How does a nanobody grip a surface where charged, polar and greasy side chains lie side by side? This site on a DUF3168 domain-containing protein offers a helix bearing two glutamates, a glutamine and a tyrosine, bordered by strands and loops. Covering polar groups costs them their water, so a binder has to repay that cost through hydrogen bonds, charge pairing or close packing.

Target sequence: MSAIVYPRMEVLQSLYELTADITPNRFITTRPNAVGEQMEEFLLIRISQSMDEWGNVCQFSTGQIAVFARDVQGGLENTLMLERMQSAVMGIFGKERVINTPIYTAWEPRLLPGGSDSAGFHSLIIQFRLQIK

Starting nanobody: QVQLQESGGGLVQSGGSLRLSCAASRNISILGLVGWYRQAPGNQRELVASIFNSGATKYVDSVKGRFTISRDIAENTVYLQMNSLNPEDTAVYYCKGLEVINDIVYEYWGKGTQVTVSS

Computed backbone of the complex, before any changes:
Amino acid sequence: MSAIVYPRMEVLQSLYELTADITPNRFITTRPNAVGEQMEEFLLIRISQSMDEWGNVCQFSTGQIAVFARDVQGGLENTLMLERMQSAVMGIFGKERVINTPIYTAWEPRLLPGGSDSAGFHSLIIQFRLQIK
Amino acid sequence: QVQLQESGGGLVQSGGSLRLSCAASRNISILGLVGWYRQAPGNQRELVASIFNSGATKYVDSVKGRFTISRDIAENTVYLQMNSLNPEDTAVYYCKGLEVINDIVYEYWGKGTQVTVSS
């Protein structure tokens, strides 16, 4: 007996687990809109790819871990929180700057600007290359 | 809702073996990732081993070659076979499962089972 395997979801779950020590407020794919006014920071994990039903994946994918921090007074970016979070996310790639697992490799993390939103957060994006095995 | 129950802990001499079991209240195939964690007194809880729904496994370096994670879908159980135990393996061992429903991640934890390795 075998379960249907969704390699994209397994990669997301692995990244979700790897970021557990950074913040409890971790989300995959869908940005939380209704979660609340008390949340001061969160991260969002996304991967961009196509795959067939058999798990044969187009091997050149991109992943992103976006870090969000609630603005401080005057709608200003919370630079201290964003720097702390992005540094922690960069740290999951280790000294070699690669995550290598039996189901995927993620490498070349790059820090990209994110932006502001209408909900009072600024963000930074850690974008990386992804190969699903 | 999934409930996880660990068993198989106990006292064992250095060099010995134990097998931990994590029984799930529902079909474990809905848990895309199941992991064993451990926490020694005064330390943070750490991942030990994971098994994906695909069957792929991952281990931390300190247990590679000594521990084996496996599962039995028919019994709704995930196992951790621990060989060549040493006193630094002493900890409470927890089973954790992840389930994703509509992009919401649900975490399920067992209550833990004590493993004590005497020298």

Every structure and binding outcome here is computed, and none has been measured. Numbering is sequential along each chain and follows no antibody scheme. Each variant is built from and compared with the current lead, initially the starting nanobody.

## Variant 1

Binder L33 in CDR1 rests against target Q13 and E17. In CDR2, F52 touches target E10, S14 and I103, while N53 has a backbone hydrogen bond with that E10. Would you expect L33E+F52R+N53R to loosen the binder's hold?

Prediction: Yes, it loosens greatly. No reliable bound arrangement emerges. Putting charges in two hydrophobic packing positions may be costly, though the three effects cannot be separated.

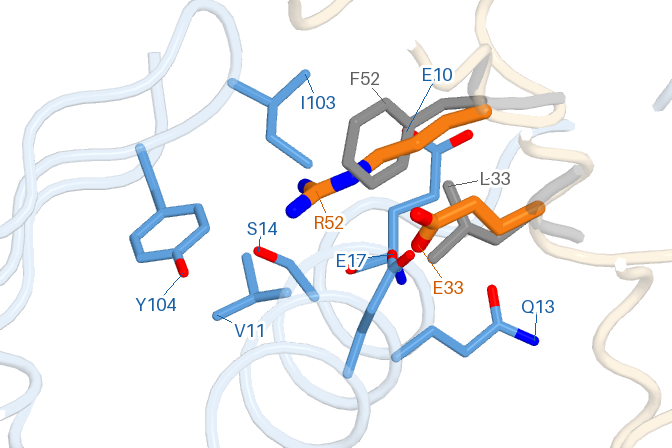
F52R and L33E on the lead's pose, with old side chains gray, new ones orange, and target residues including E10, Q13, E17 and I103 blue. Dashes in these pictures mark polar contacts in a single prediction; the text goes by what most predictions agree on, which may be fewer bonds.

## Variant 2

Binder D103 in CDR3 touches target T29 and hydrogen-bonds to target T30. Does the D103F variant bind less or more avidly than the current lead?

Prediction: Far less avidly. Its placement becomes uncertain, plausibly because a phenyl ring cannot replace aspartate's hydrogen bond to this polar loop.

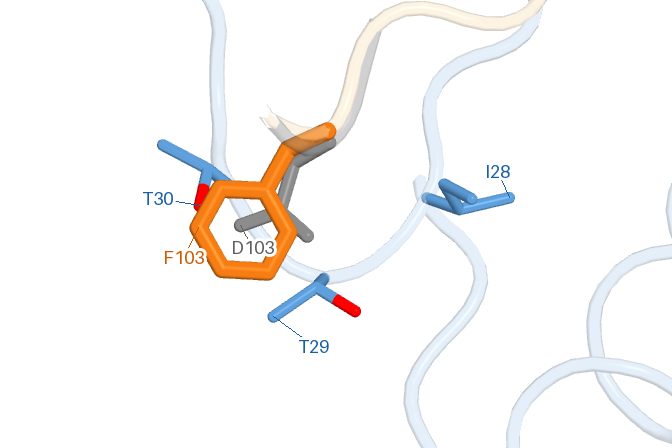
D103F beside target I28, T29 and T30.

## Variant 3

Binder V100 in CDR3 nestles among target M9, Q13 and I28. What would you expect V100Q to do to binding strength, if anything?

Prediction: Probably weaken it sharply. The new contacts are unresolved, but glutamine is likely too long and polar for this largely greasy spot.

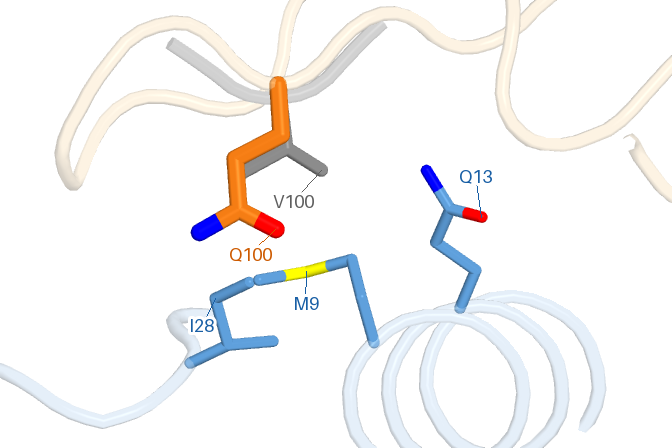
V100Q on the lead's pose, with target M9, Q13 and I28.

## Variant 4

Binder S54 in CDR2 touches target V5 and hydrogen-bonds to target E10 through both backbone and side chain. Binder F52 also meets that glutamate, while D103 holds the target's threonine loop. What happens to binding with F52N+S54T+D103Q?

Prediction: It gets much weaker, and no dependable complex forms in the model. Losing the ring or disturbing either hydrogen-bonding site could be responsible.

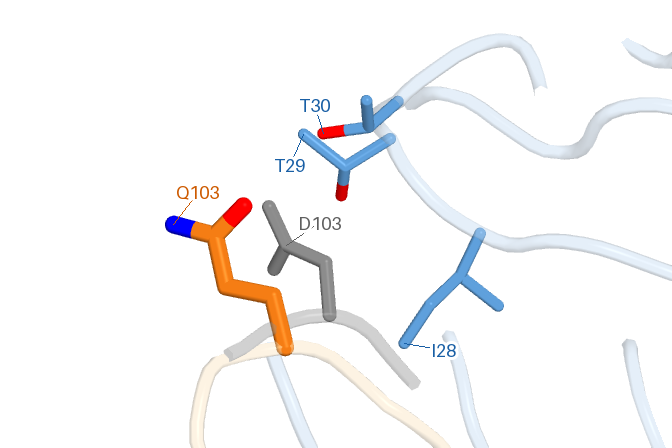
D103Q on the lead's pose, near target I28, T29 and T30.

## Variant 5

Binder S50 in CDR2 has no steady contact, whereas F52 lies against the target helix. Binder E107 in CDR3 touches and hydrogen-bonds to target Y16 and forms a salt bridge with target R26. How would S50R+F52I+E107D change the interaction?

Prediction: It would weaken it severely, leaving the binding geometry unclear. Aspartate keeps the charge but may fall short of its partners, and the other substitutions could matter as much.

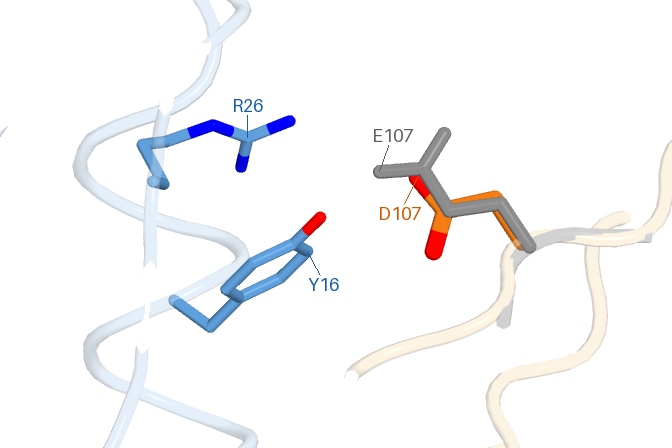
E107D on the lead's pose, with target Y16 and R26.

## Variant 6

Binder V105 in CDR3 leans on target Y16 and I28. Judge the V105Q variant: does binding drop?

Prediction: Yes, steeply. The binder cannot be placed with confidence. An amide probably gives up water here without finding compensating hydrogen bonds.

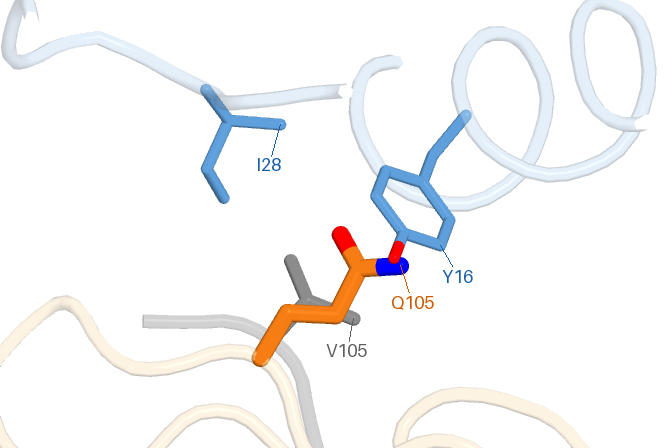
V105Q on the lead's pose, beside target Y16 and I28.

## Variant 7

Binder N53 has its backbone bond with target E10, V100 meets target M9, Q13 and I28, and E107 engages target Y16 and R26. Would you expect N53M+V100I+E107D to loosen the hold?

Prediction: Yes, greatly, and no trustworthy contacts remain to inspect. Two substitutions are conservative, but extra bulk or shorter reach could spoil a close fit. None is tested alone.

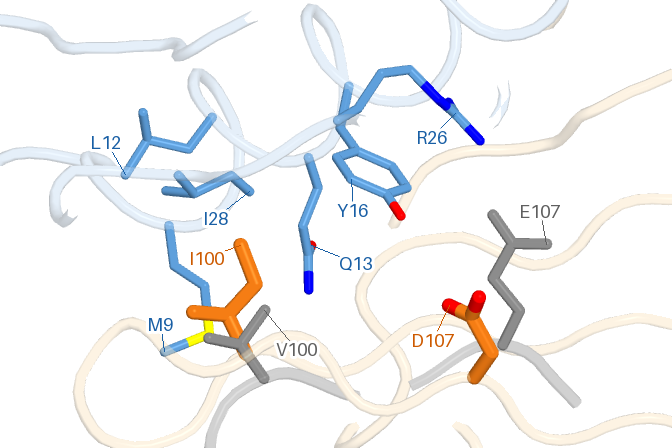
V100I and E107D among target M9, Q13, Y16, R26 and I28.

## Variant 8

Binder S50 lacks a regular partner, while S54 and D103 hydrogen-bond to target E10 and T30, respectively. Does S50Y+S54H+D103Y bind less or more avidly than the current lead?

Prediction: Less avidly. Its position on the target is uncertain. Three rings replacing small polar groups may crowd the interface or disrupt those bonds.

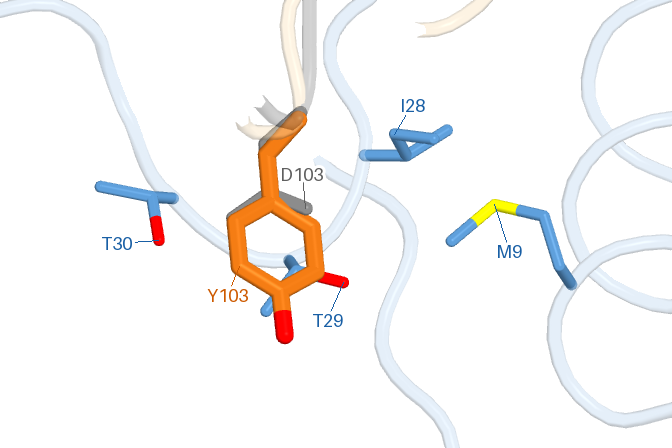
D103Y near target M9, I28, T29 and T30.

## Variant 9

Binder L33 covers target Q13 and E17, D103 meets target T29 and T30, and E107 pairs with target Y16 and R26. What would you expect L33H+D103T+E107W to do to binding strength?

Prediction: Probably reduce it greatly. No convincing arrangement appears. Tryptophan cannot keep the salt bridge, which is one of several possible causes.

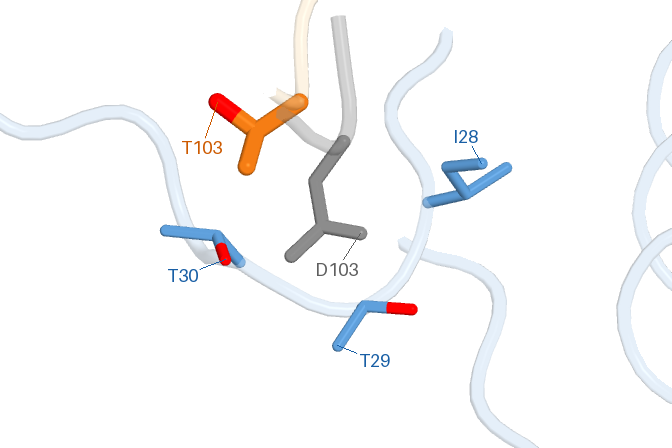
D103T on the lead's pose, with target I28, T29 and T30.

## Variant 10

Binder G35 in CDR1 makes no consistent contact with the target. What happens to binding if we go with G35F?

Prediction: It improves, and this variant becomes the current lead. The new ring lies against target E17, probably adding packing that glycine cannot supply.

Neighbouring contacts shift too. Binder L33 leaves target E17, touches target E10 and S14, and gains a backbone hydrogen bond with target Q13. Binder F52 loses target S14, and binder S54 loses its backbone bond with target E10.

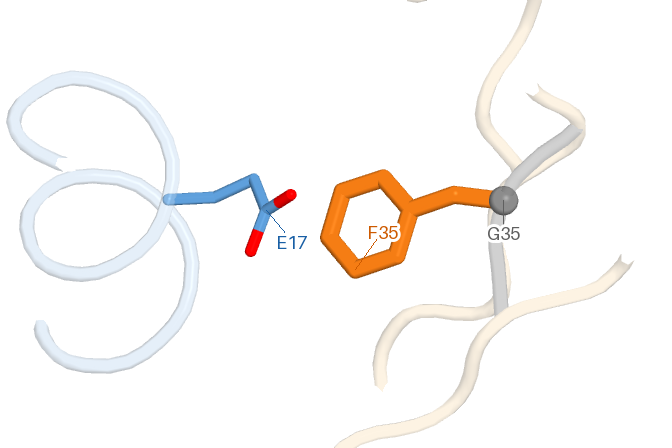
G35F beside target E17.

## Variant 11

In the current lead, binder K96 in CDR3 lies against target E17 and forms a salt bridge with it. Binder D103 still meets the threonine loop, and V105 touches target Y16 and I28. How would K96R+D103T+V105F change the interaction?

Prediction: It would weaken it greatly. With the complex unresolved, altered salt-bridge geometry, a disturbed hydrogen bond and an oversized ring all remain possible reasons.

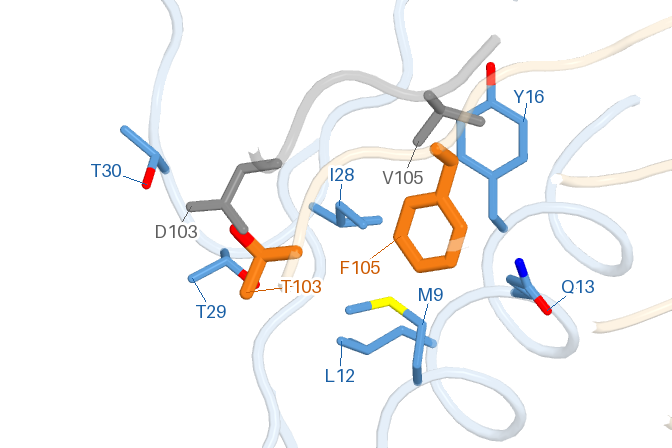
V105F and D103T on the lead's pose, near target Y16, I28, T29 and T30.

## Variant 12

Binder N53 retains its backbone hydrogen bond with target E10. Judge the N53D variant: does binding drop?

Prediction: Yes, sharply, with no reliable placement. Aspartate is nearly the same shape as asparagine, so repulsion from the target glutamate is a likely cause.

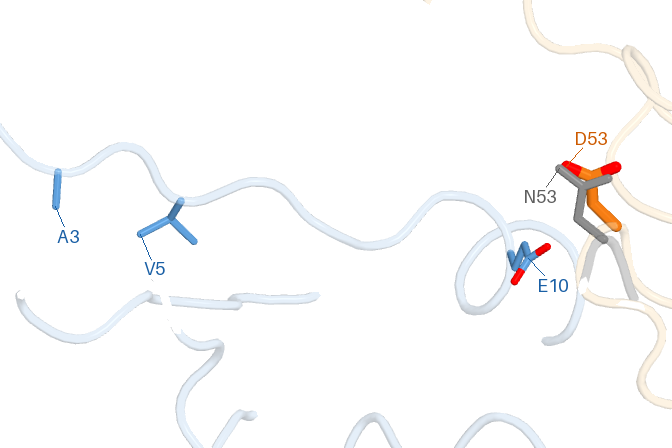
N53D with target A3, V5 and E10.

## Variant 13

Binder F52 now touches target E10, P102 and I103. Binder N53 bonds with the same glutamate, and V105 rests on target Y16 and I28. Would you expect F52N+N53H+V105Y to loosen the hold?

Prediction: Yes, by a wide margin. The new contacts cannot be read confidently. Removing a ring from CDR2 may leave a gap, while adding one to CDR3 may cause crowding.

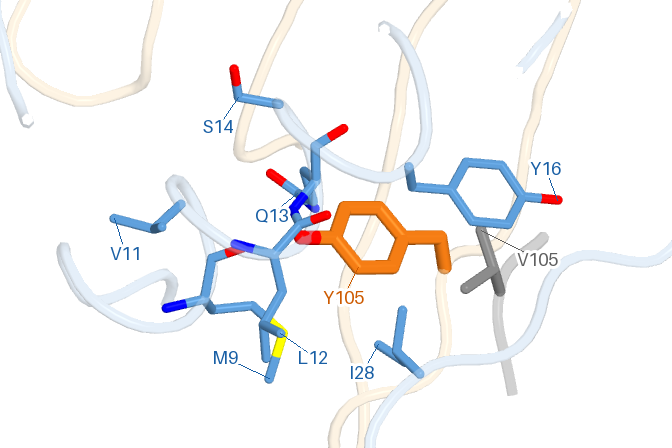
V105Y on the lead's pose, among target M9, L12, Q13, Y16 and I28.

## Variant 14

Binder L98 in CDR3 spans target Q13 and Y16. Does the L98I variant bind less or more avidly than the current lead?

Prediction: Far less avidly. Isoleucine keeps the contact with target Y16 but loses Q13. Its branch sits closer to the backbone than leucine's, suggesting that shape matters here as well as hydrophobicity.

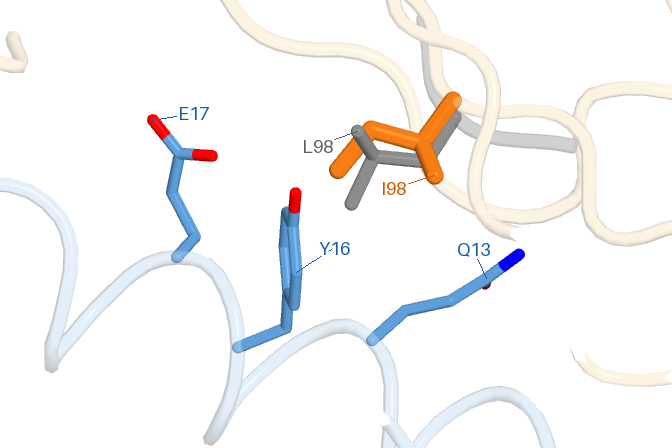
L98I beside target Q13, Y16 and E17.

## Variant 15

Binder I30 and L31 in CDR1 only graze target V5, while V100 sits among target M9, Q13 and I28. What would you expect I30L+L31F+V100K to do to binding strength?

Prediction: Probably weaken it severely. No clear binding mode emerges. A penalty for burying lysine would agree with V100Q, although the CDR1 substitutions may contribute.

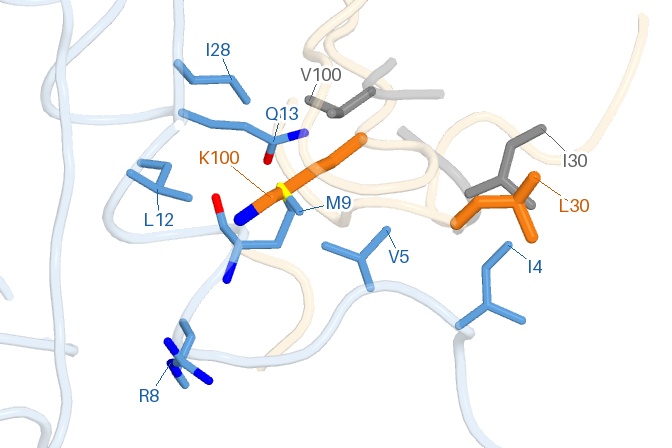
V100K and I30L on the lead's pose, near target V5, M9, Q13 and I28.

## Variant 16

Binder V105 still contacts target Y16 and I28. What happens to binding with V105Q, now that the binder carries F35?

Prediction: It again gets much weaker, with no dependable geometry. The same result in two backgrounds supports a preference for a nonpolar side chain here.

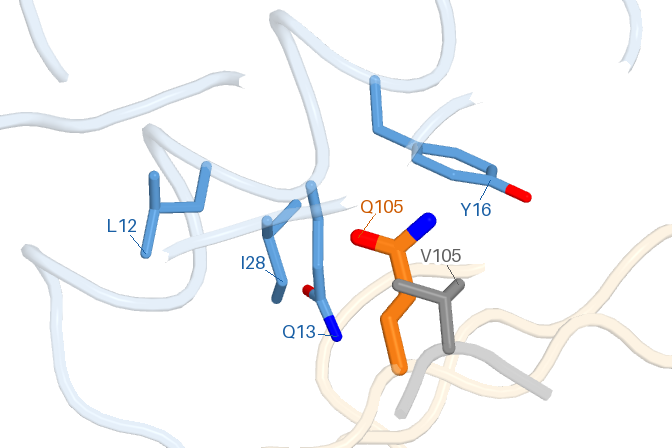
V105Q on the lead's pose, with target L12, Q13, Y16 and I28.

## Variant 17

Binder L33 touches target E10, Q13 and S14, with a backbone bond to Q13. Binder F35 covers target E17, and K58 in CDR2 brushes target N100. How would L33F+F35G+K58D change the interaction?

Prediction: It would strengthen it. This variant becomes the current lead, with G35F undone. Binder F33 lies against target Q13 and E17, G35 has no steady contact, and D58 meets target P102.

Elsewhere, binder F52, N53 and S54 gain packing against target S14, A3 and V5, respectively. Binder F52 and A56 lose target P102, and binder Y37 stops packing against target E17. The ring at position 33 may take over the role of the ring at 35, but no single substitution can be credited.

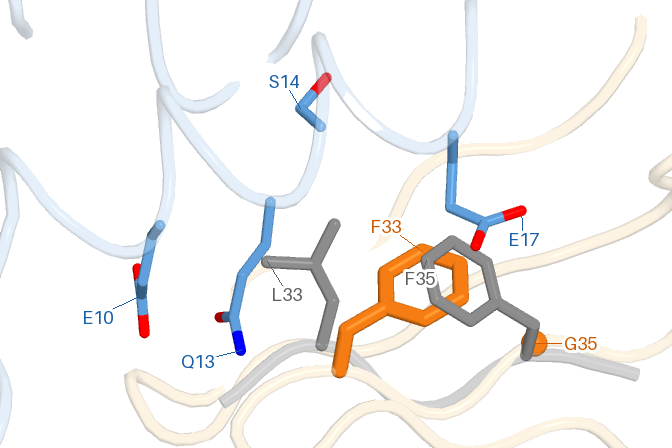
L33F and F35G with target E10, Q13, S14 and E17.

## Variant 18

Binder G32 in CDR1 makes only glancing contact with target Q13. Judge the G32L variant: does binding drop?

Prediction: Yes, greatly, and the placement becomes uncertain. So faint a contact does not explain the loss. The loop may need glycine's small size or backbone freedom.

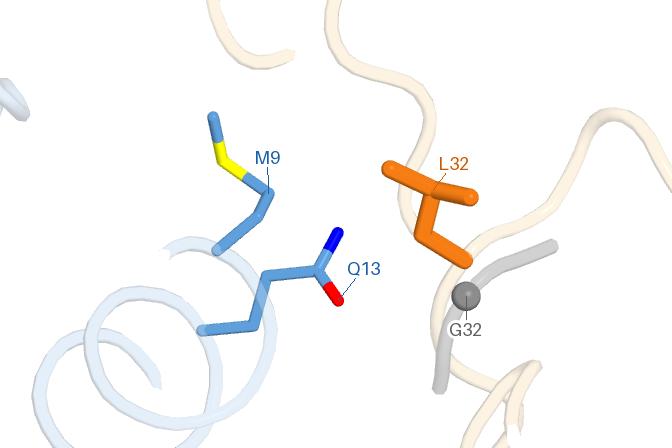
G32L near target M9 and Q13.

## What the target wants

The best design is variant 17, which differs from the start by L33F+K58D. It is predicted to bind far better than the starting nanobody, with moderate confidence in the modelled interface.

Final sequence: QVQLQESGGGLVQSGGSLRLSCAASRNISILGFVGWYRQAPGNQRELVASIFNSGATDYVDSVKGRFTISRDIAENTVYLQMNSLNPEDTAVYYCKGLEVINDIVYEYWGKGTQVTVSS

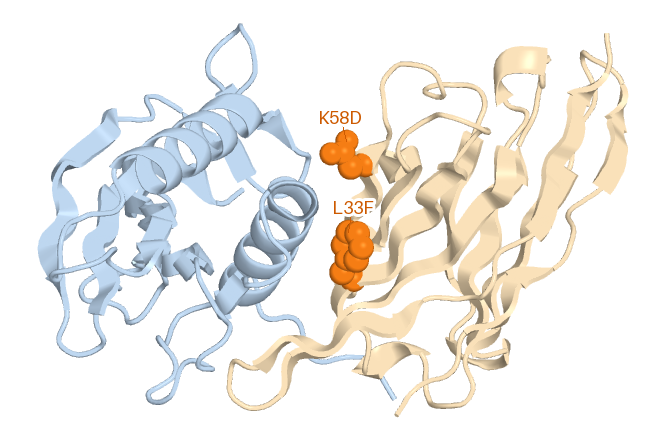
The final complex, with the target pale blue, the binder pale orange, and the L33F and K58D side chains as orange spheres.

The predictions favor closely fitted hydrophobic side chains in CDR3: binder L98 against target Q13, Y16 and E17, and binder V100 and V105 around target I28. They also favor an aromatic ring against target E17, supplied from binder position 35 or 33 in the two improved variants. In CDR2, F52 links the target helix to target I103, supported by binder A56 and D58 on the same target loop.

Polar partners complete the modelled interface. Binder N53 and S54 hydrogen-bond to target E10, and D103 to target T30. Target E17 receives a hydrogen bond from the binder's framework Y37 and a salt bridge from its K96, while binder E107 engages target Y16 and R26.

The predictions disfavor polar replacements for either CDR3 valine, a negative charge at binder position 53, a shifted branch at 98, phenylalanine at 103 and bulk at 32. They favor keeping the CDR3 contacts and the hydrogen bonds to target E10 while adding aromatic packing from CDR1.